# Binder variants against the DUF7736 domain of Seunavirus

The target is the DUF7736 domain-containing protein from Seunavirus, and the binder is a 92-residue helical minibinder. The site sets two chemical problems side by side. One part is greasy and uneven: the target's Phe24, Phe27, Phe44 and Leu53 lie among glycines (Gly15, Gly18, Gly25, Gly45) that leave little side chain to grip. The other part is polar: Trp40, Thr41 and His42 offer hydrogen-bonding groups, including their backbone. A binder has to fill the first without leaving the second unsatisfied.

Every structure and every binding outcome on this page is computed by a prediction model; none has been measured.

Target sequence: MSKRLTKEQAIIITGYTGYTACEFGLFHEDVEKRLGRPVWTHEFGNEQFSEQLRDLYRVDYLAICYNPEEAE

Starting design: NYLKNMAYQIVLYAIDKVIKILGPNAGKVKKIKKEVEKSGGKVSEKLVEKYLNLLQVVKKETKKIASKKEKEILEDIVKSLEIIIKYLRKNN

Predicted starting complex, target first:
């Protein structure tokens, strides 16, 4: 039985890679939570903002790669 | 960055918000939604034309919205679509 990504893992992967691993609405909610402010959809098209988001998710992304929960 | 790799999901998200705001006036947007979903997100001149059509409809309907909050949401969607379309044209 193959393992599927958890909701949190999918969000983190989306944030760091920029490739969709979950619905945009779910990702968007997490971004607002992490930044502590409302975020307009068009902000995701800003290059500087995109770099900030990749940095924001980097530590959690690397934690997934180094200690995969499904590596049993 | 995100716009290139997430454009399809952002457009679907935007369409659903537009439909909710427009209510009974959402007929054209619902039709566009079905056409966009048929593409599966595969970038083509036809898909870009659907995004352009969506942009024009949303711009027109935004002018009619009295609610400040709903208008701001639609204006955000307009900006997002403009960026997505510009990027898709540049890269095709």
């Amino acid at each position: 039985m193959s393992k599927r990504l958890t909701k949190e893992q999918a969000i983190i992967i989306t944030g760091y890679t920029g490739y969709t691993a979950c619905e945009f609405g779910l990702f968007h909610e997490d971004v607002e939570k992490r930044l502590g402010r409302p975020v307009w959809t068009h902000e995701f098209g800003n290059e500087q903002f995109s770099e900030q988001l990749r940095d924001l998710y980097r530590v959690d992304y690397l934690a997934i790669c180094y200690n995969p929960e499904e590596a049993e | 960055n995100y716009l290139k790799n997430m454009a399809y999901q952002i457009v679907l998200y935007a369409i659903d918000k537009v439909i909710k705001i427009l209510g009974p006036n959402a007929g054209k947007v619902k039709k566009i939604k079905k056409e966009v979903e048929k593409s599966g997100g595969k970038v083509s001149e036809k898909l870009v034309e659907k995004y352009l059509n969506l942009l024009q409809v949303v711009k027109k309907e935004t002018k009619k919205i009295a609610s400040k909050k709903e208008k701001e949401i639609l204006e955000d969607i307009v900006k997002s679509l403009e960026i997505i379309i510009k990027y898709l044209r540049k890269n095709n």

In the starting design, helix 1 covers the greasy part. Its Tyr2 reaches across Gly15, Gly18, Phe27, Phe44, Ser50 and Leu53 and hydrogen-bonds to the backbone of Gly15, while Leu3, Asn5, Met6, Gln9, Ile10 and Tyr13 fill in around it. Helix 4 covers the polar part through Asp76, Lys79 and Ser80. Below, "the template" means the best design so far, and each variant is built on it and compared with it.

## 1. D76E

Asp76, on binder helix 4, packs against the target's Trp40, Thr41 and His42. It also hydrogen-bonds to the side chain of Thr41 and to the backbone of Thr41 and His42. The substitution keeps the negative charge and lengthens the side chain.

Predicted affinity falls, and the template stays as it was. Glu76 keeps the hydrogen bonds to the backbone but loses the one to the Thr41 side chain, along with its packing on His42. The likely reason is size: the longer acid seems to fit this polar pocket less well.

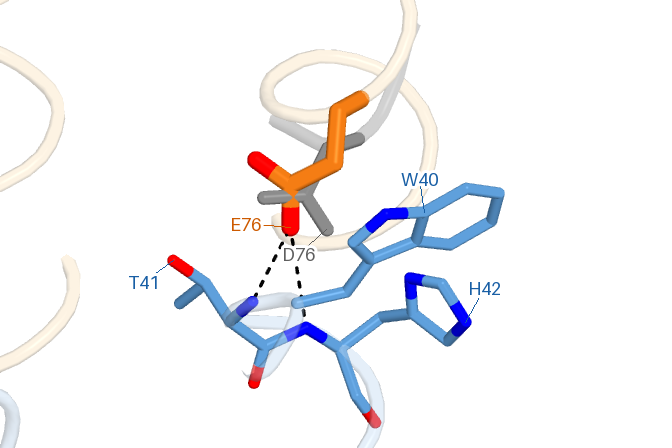
Close-up of D76E, with the old side chain in gray, the new one in orange and the target's Trp40, Thr41 and His42 in blue. Throughout, dashed lines are the polar contacts of just the one model drawn; only those that persist from model to model count as bonds in the text.

## 2. I10F, Y13K, K79V

Two of these substitutions are on helix 1, where Ile10 packs on the target's Phe24 and Tyr13 on Phe24 and Gly25. The third is on helix 4, where Lys79 rests against His42. Position 10 gains an aromatic ring, position 13 trades a ring for a positive charge, and position 79 swaps charge for a small hydrophobic group.

The variant is predicted to bind much worse, so the template is kept. The model does not settle on a binding pose, which leaves no new contacts to read. Placing a charged lysine beside Phe24 is a plausible cause, but the three changes cannot be separated.

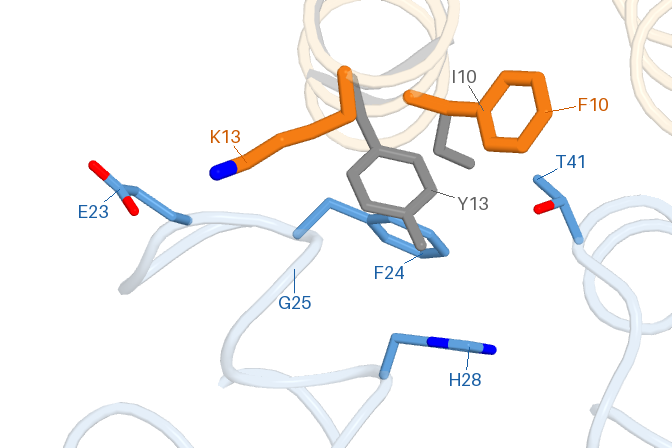
Close-up of I10F and Y13K laid onto the earlier design's pose, with the target's Glu23, Phe24, Gly25, His28 and Thr41.

## 3. Y2H, N5L, D76V

Tyr2 has the broad contacts and the backbone hydrogen bond described above, Asn5 packs on the target's Tyr19, and Asp76 holds the Thr41 and His42 stretch. The substitutions put a smaller ring at 2, a hydrophobic side chain at 5 and an uncharged one at 76.

Predicted binding is strongly reduced, and the template does not change. Again no reliable pose emerges. Valine cannot make the side-chain hydrogen bonds that Asp76 makes, which may contribute, though the combination does not show which change matters.

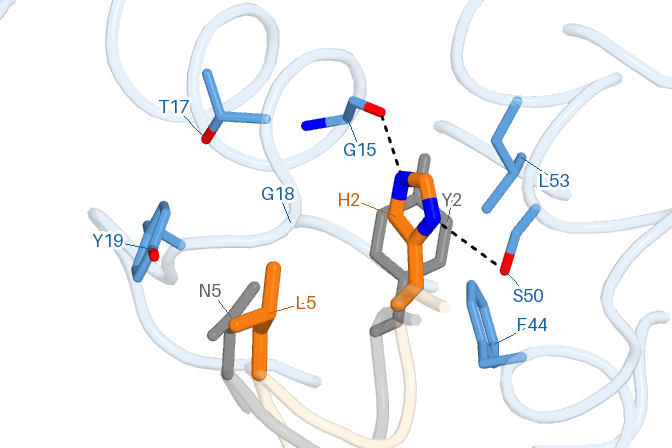
Close-up of Y2H and N5L, with the target's Gly15, Thr17, Gly18, Tyr19, Phe44, Ser50 and Leu53.

## 4. N5L

Here the leucine at position 5 is tried alone. In the template, Asn5 sits on helix 1 and packs on the target's Tyr19.

Predicted affinity is essentially unchanged, and the template is retained. Leu5 packs on Gly18 instead of Tyr19, so a hydrophobic side chain appears to find an equivalent place here. N5L by itself therefore does not account for the collapse of the previous variant; that lies with Y2H, D76V or the combination.

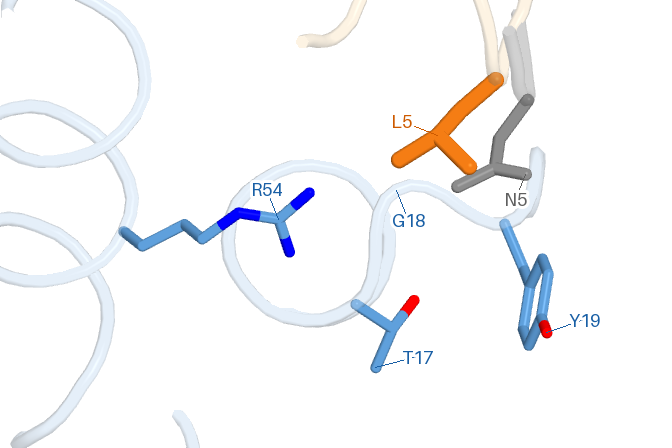
Close-up of N5L, with the target's Thr17, Gly18, Tyr19 and Arg54.

## 5. N5S

The same position now receives serine, which is polar like asparagine but smaller. The residue being replaced is still Asn5, with its packing on Tyr19.

This variant is predicted to bind far worse, and the template stands. The model gives no dependable pose. Serine may simply offer too little bulk next to Gly18 and Tyr19, where asparagine and leucine both have more, but so large a drop from one small change is not fully explained.

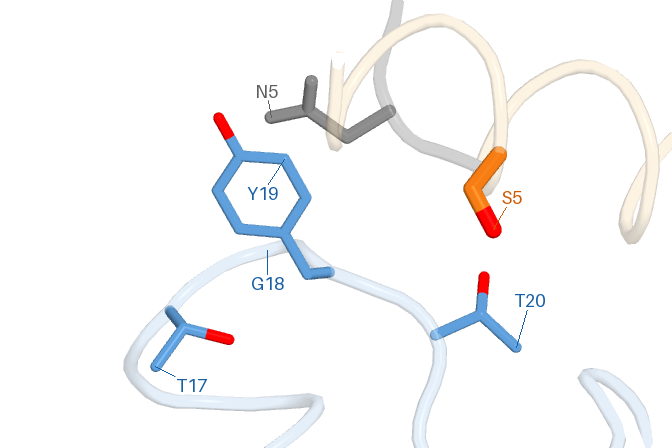
Close-up of N5S laid onto the earlier design's pose, with the target's Thr17, Gly18, Tyr19 and Thr20.

## 6. N5I, Q9E, Q56K

Asn5 packs on the target's Tyr19 and Gln9, also on helix 1, packs on Thr20. Gln56, on helix 3, has no lasting contact with the target. The variant places a branched hydrophobic residue at 5, a negative charge at 9 and a positive charge at 56.

Predicted binding is about the same, so nothing is carried forward. Ile5 packs on both Gly18 and Tyr19, Glu9 stays against Thr20, and Lys56 remains away from the target. Nearby, Met6 exchanges Thr14 for Thr20. Position 5 again seems to accept a bulky hydrophobic side chain.

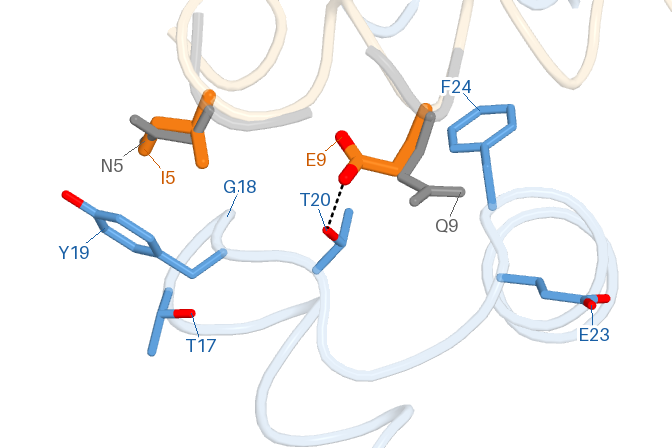
Close-up of N5I and Q9E, with the target's Thr17, Gly18, Tyr19, Thr20, Glu23 and Phe24.

## 7. Y2W

Tyr2 on helix 1 packs on the target's Gly15, Gly18, Phe27, Phe44, Ser50 and Leu53 and hydrogen-bonds to the backbone of Gly15. Tryptophan is larger, still aromatic, and still able to hydrogen-bond.

There is no real change in predicted affinity, and the template keeps its tyrosine. Trp2 retains the hydrogen bond and most of the packing, losing only Gly15 from the latter. Leu3 gives up Phe44, while Met6 gains Thr20 and Ile83 gains Gly45. Keeping both a ring and a polar group probably explains the tolerance.

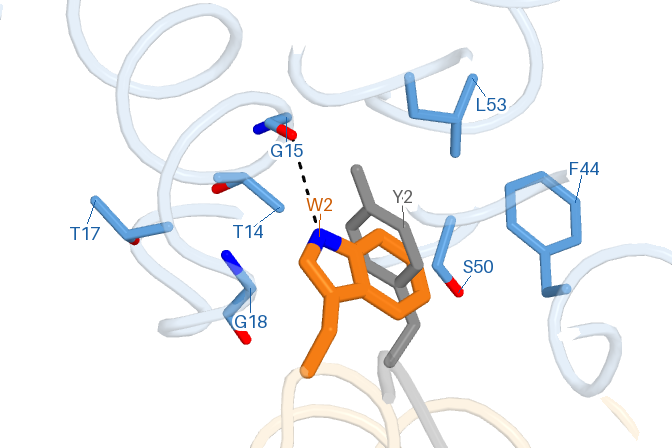
Close-up of Y2W, with the target's Thr14, Gly15, Thr17, Gly18, Phe44, Ser50 and Leu53.

## 8. K17R

Lys17 lies further along helix 1 and makes no steady contact with the target. Arginine keeps the positive charge on a larger head group.

Predicted affinity rises, and K17R enters the template. Arg17 only grazes the target's Thr41, while Leu3 loses Phe44 and Met6 loses Thr14. The larger head group may help at the edge of the polar patch, but the contacts do not really explain the gain.

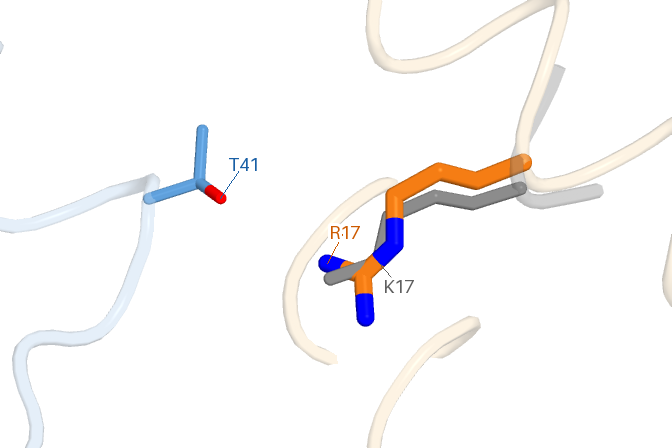
Close-up of K17R, with the target's Thr41.

## 9. Y2F, D76N, S80I

In the updated template, Tyr2 hydrogen-bonds to the backbone of the target's Gly15 and Arg54. Asp76 hydrogen-bonds to the Thr41 side chain and to the backbone of Thr41 and His42. Ser80, also on helix 4, packs on Thr41 and His42 and hydrogen-bonds to the backbone of His42. The substitutions remove a hydroxyl, a charge and another hydroxyl in turn.

The variant is predicted to bind much worse, and the template is unchanged. No trustworthy pose is found. All three substitutions reduce polar character where the template uses it, which fits the result without showing which one matters most.

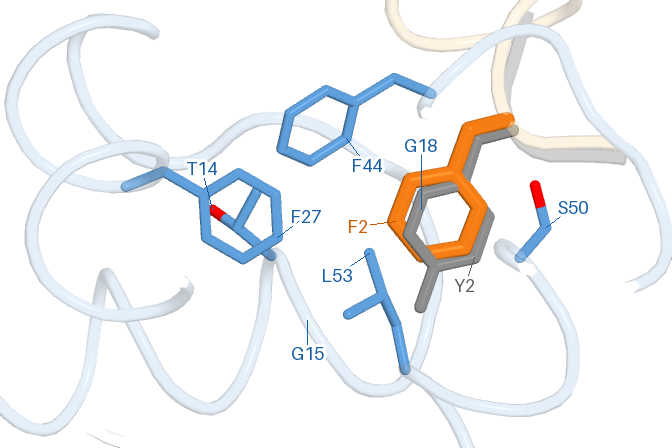
Close-up of Y2F, with the target's Thr14, Gly15, Gly18, Phe27, Phe44, Ser50 and Leu53.

## 10. E72R, D76F

Both positions are on helix 4. Glu72 lightly brushes the target's Trp40, and Asp76 makes its hydrogen bonds to Thr41 and His42 while packing on Trp40 and Thr41. One substitution reverses a charge; the other replaces a charge with an aromatic ring.

Predicted affinity is far lower, and the template holds. The model commits to no pose. Phenylalanine has no side-chain group to replace the hydrogen bonds of Asp76, a probable factor, though E72R may also contribute.

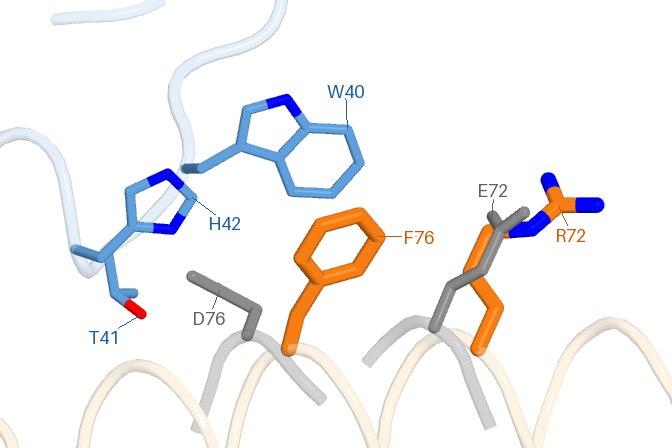
Close-up of E72R and D76F, with the target's Trp40, Thr41 and His42.

## 11. I10V, Y13N, D76A

Ile10 packs on the target's Phe24, Tyr13 on Phe24 and Gly25, and Asp76 on Trp40 and Thr41 with its hydrogen bonds to Thr41 and His42. Every replacement is smaller, and position 13 also becomes more polar.

Predicted binding is greatly reduced, so the template remains. No pose can be relied on. Less hydrophobic bulk near Phe24 and the missing acid at 76 could each be responsible; the variant does not tell them apart.

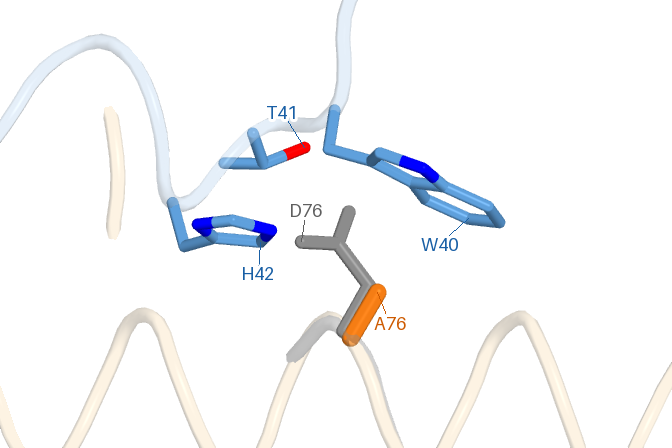
Close-up of D76A laid onto the earlier design's pose, with the target's Trp40, Thr41 and His42.

## 12. Y2K, D76S

Tyr2 packs on the target's Gly15, Gly18, Ser50 and Leu53 and hydrogen-bonds to the backbone of Gly15 and Arg54. Asp76 plays its usual part at Thr41 and His42. Lysine brings a flexible positive charge to position 2, and serine leaves a short, neutral polar group at 76.

This one is predicted to bind far worse, and the template carries on. The model again yields no clear pose. Lysine lacks the aromatic ring of tyrosine, and serine lacks the charge and length of aspartate; either loss, or both, may lie behind the result.

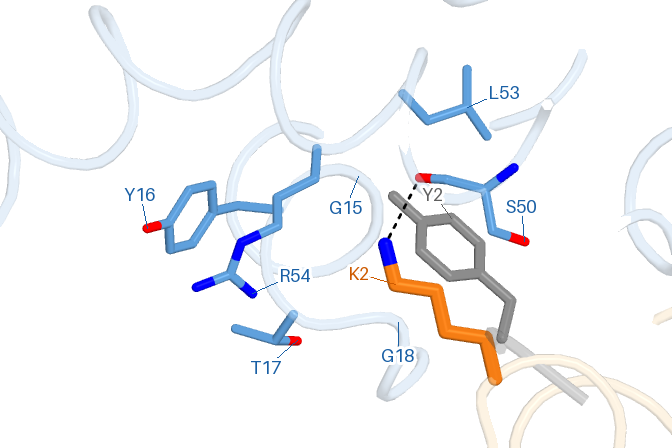
Close-up of Y2K, with the target's Gly15, Tyr16, Thr17, Gly18, Ser50, Leu53 and Arg54.

## 13. Y2L, N5D, K79R

Tyr2 has the contacts just described, Asn5 packs on the target's Tyr19, and Lys79 on helix 4 packs on His42. The variant exchanges a ring for an aliphatic side chain at 2, adds a negative charge at 5 and keeps the positive charge at 79.

Predicted affinity is lower, and the template is not replaced. Leu2 still packs on Ser50 and Leu53, and its backbone hydrogen-bonds to Phe44 and Ser50, but the side-chain hydrogen bonds and the glycine packing are gone. Asp5 packs on Gly18 and Tyr19, and Arg79 stays on His42. With those two positions still in contact, the loss of tyrosine's ring and hydroxyl is the likelier cause, though not an isolated one.

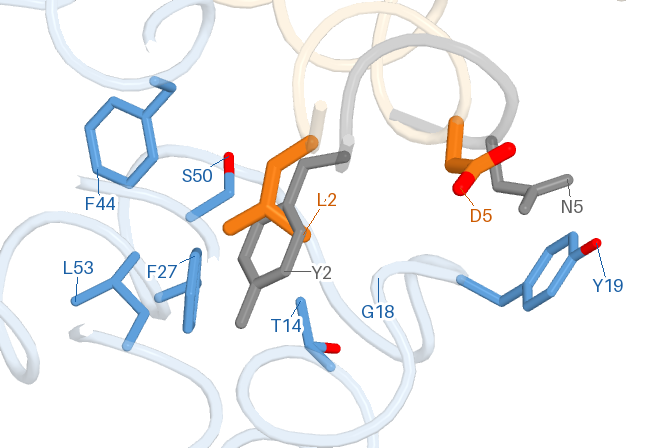
Close-up of Y2L and N5D, with the target's Thr14, Gly18, Tyr19, Phe27, Phe44, Ser50 and Leu53.

## 14. M6I, Q9G

Met6 on helix 1 packs on the target's Gly18, Thr20, Phe24 and Phe27, and Gln9 packs on Thr20. Isoleucine is a more compact hydrophobic residue, and glycine removes the side chain at 9 altogether.

The variant is predicted to bind better, and both substitutions join the template. Ile6 keeps Gly18, Phe24 and Phe27, gives up Thr20, and shares a backbone-to-backbone hydrogen bond with Gly18. Gly9 only skims Thr20 and Phe24, and Tyr2 gains a hydrogen bond to the backbone of Thr14. A compact hydrophobic side chain seems to suit the glycine and phenylalanine surface, but the two changes share the credit.

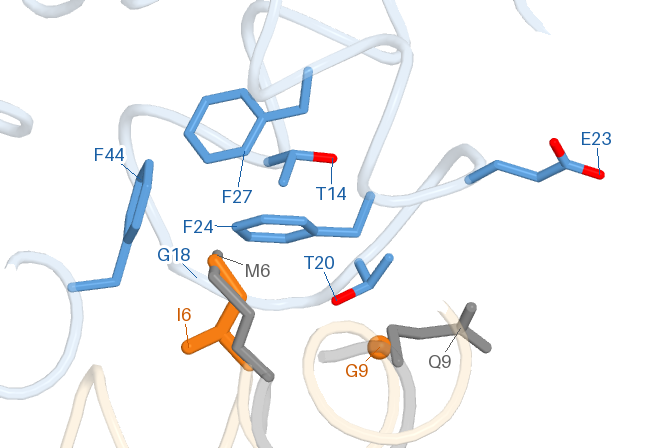
Close-up of M6I and Q9G, with the target's Thr14, Gly18, Thr20, Glu23, Phe24, Phe27 and Phe44.

## 15. A14N, K79I, S80T

Ala14 on helix 1 has no steady contact with the target. On helix 4, Lys79 packs on His42, while Ser80 packs on His42 and hydrogen-bonds to the side chain of Thr41 and the backbone of His42. The substitutions add a polar group at 14, replace a charge with a hydrophobic group at 79, and add a methyl group at 80.

Predicted affinity improves, and all three are carried forward. Asn14 hydrogen-bonds to Thr41 and packs on it, Ile79 stays on His42, and Thr80 keeps both hydrogen bonds while adding packing on Thr41. Ile10 also picks up Phe44. Better polar matching around Thr41 is a reasonable explanation, with no way to divide the gain.

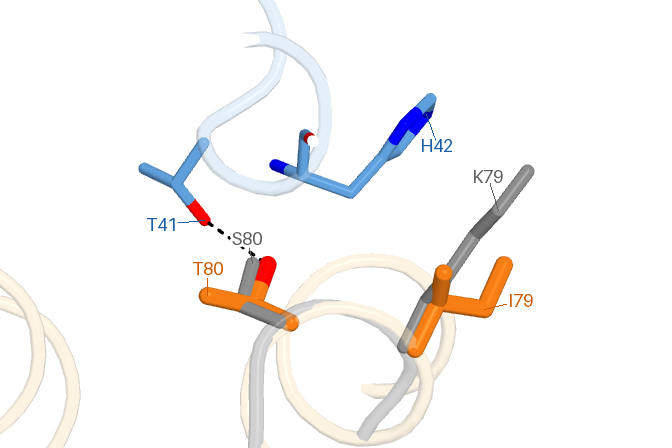
Close-up of K79I and S80T, with the target's Thr41 and His42.

## 16. Y2W, E72N, I83P

Tyr2 now hydrogen-bonds to the backbone of the target's Thr14 and Gly15 and packs on Gly15, Thr17, Gly18, Ser50, Leu53 and Arg54. Glu72 brushes Trp40, and Ile83, late in helix 4, packs on Gly45. The variant brings in tryptophan, a neutral amide and proline.

Predicted binding is far worse, and the template persists. Trp2 packs on Phe27 and Phe44 but makes no hydrogen bond, Asn72 still grazes Trp40, and Pro83 loses the target. Proline generally disturbs a helix, so I83P is a plausible contributor; Y2W alone was neutral in an earlier template.

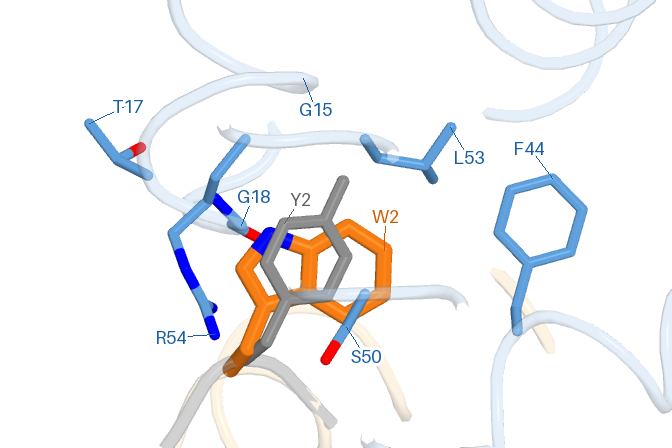
Close-up of Y2W, with the target's Gly15, Thr17, Gly18, Phe44, Ser50, Leu53 and Arg54.

## 17. N14H, R17Q, E72K

Asn14 hydrogen-bonds to the target's Thr41 and packs on it, Arg17 grazes the same residue, and Glu72 touches Trp40 lightly. Histidine puts a ring at 14, glutamine removes the charge at 17, and lysine reverses the charge at 72.

Predicted affinity drops sharply, leaving the template in place. With no convincing pose, the contacts offer no explanation. The altered charges at 17 and 72 may matter, but nothing here isolates them.

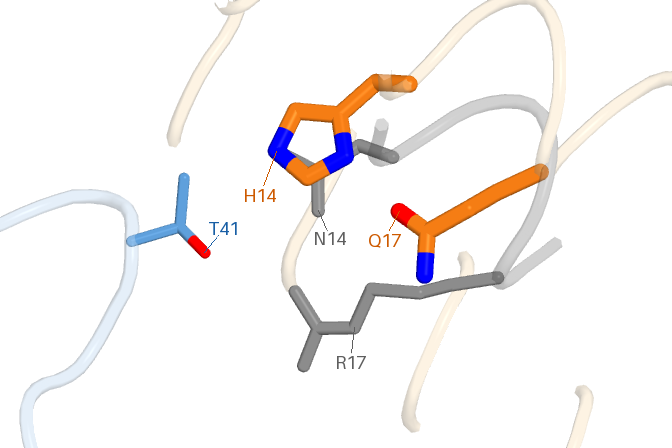
Close-up of N14H and R17Q, with the target's Thr41.

## 18. I10V, R17L, I79P

Ile10 packs on the target's Phe24 and Phe44, Arg17 skims Thr41, and Ile79 packs on His42. The substitutions trim a hydrophobic side chain, remove a charge and put proline within helix 4.

The variant is predicted to bind much worse, and the template is kept. Val10 holds Phe24 but loses Phe44, Leu17 has no steady contact, and Pro79 still packs on His42. Tyr2 loses its hydrogen bond to Thr14, and Asn5 loses one to the backbone of Thr17. Most of the interface survives, so contacts alone do not explain the size of the drop; strain from proline in a helix is one possibility.

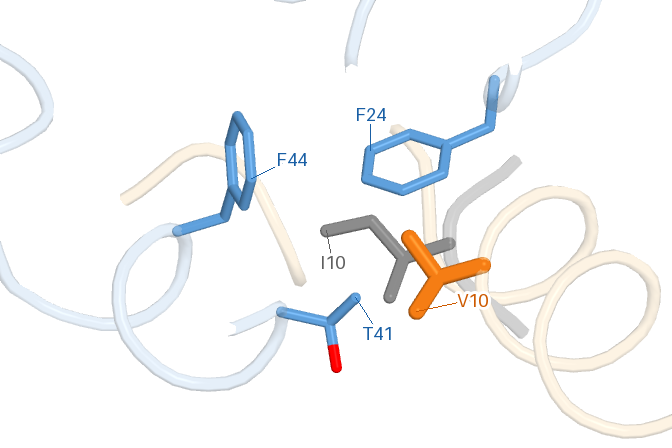
Close-up of I10V, with the target's Phe24, Thr41 and Phe44.

## The best design

The best design is the template that emerged from variant 15. It carries K17R, M6I, Q9G, A14N, K79I and S80T, and is predicted to bind far better than the starting design.

Final design: NYLKNIAYGIVLYNIDRVIKILGPNAGKVKKIKKEVEKSGGKVSEKLVEKYLNLLQVVKKETKKIASKKEKEILEDIVITLEIIIKYLRKNN

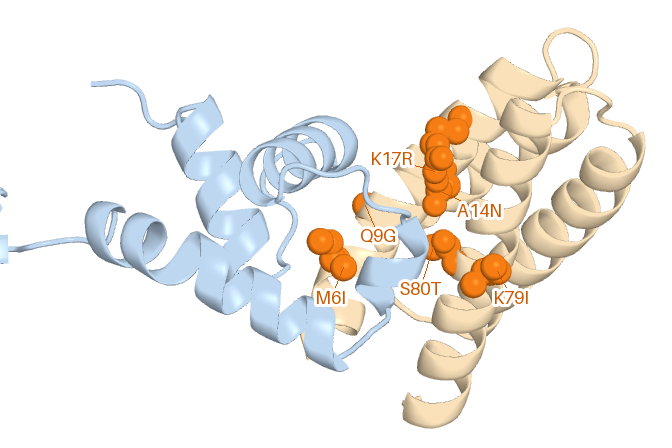
The whole final complex, with the target in pale blue, the binder in pale orange and the side chains that differ from the start as orange spheres.

## What this target wants from a binder

The predictions favor a binder that treats the site as two surfaces. On the greasy side, position 2 favors an aromatic residue that can also hydrogen-bond. Tyrosine is the safest choice; tryptophan was neutral alone but appeared in a failed combination later, and histidine, phenylalanine, lysine and leucine were tried only in combinations that did worse. Position 6 favors a compact hydrophobic residue, with isoleucine improving the prediction alongside glycine at 9. Positions 10 and 13 face Phe24, and isoleucine and tyrosine remain the best residues seen there, though their replacements were never tested alone. Position 5 accepts asparagine or leucine, and isoleucine in a neutral combination, but not serine.

On the polar side, Asp76 is the residue to protect. Even glutamate alone lowers predicted affinity, and every combination that removed the acid fell much further. Around it, asparagine at 14 and threonine at 80 suit Thr41, and isoleucine at 79 suits His42, although these three were gained together. Arginine at 17 helps on its own, for reasons the contacts leave unclear.

What to avoid is less certain, because most failures came in combinations. The predictions still advise against giving up the acid at 76, placing a charge at position 2 or 13, or introducing proline into helix 4.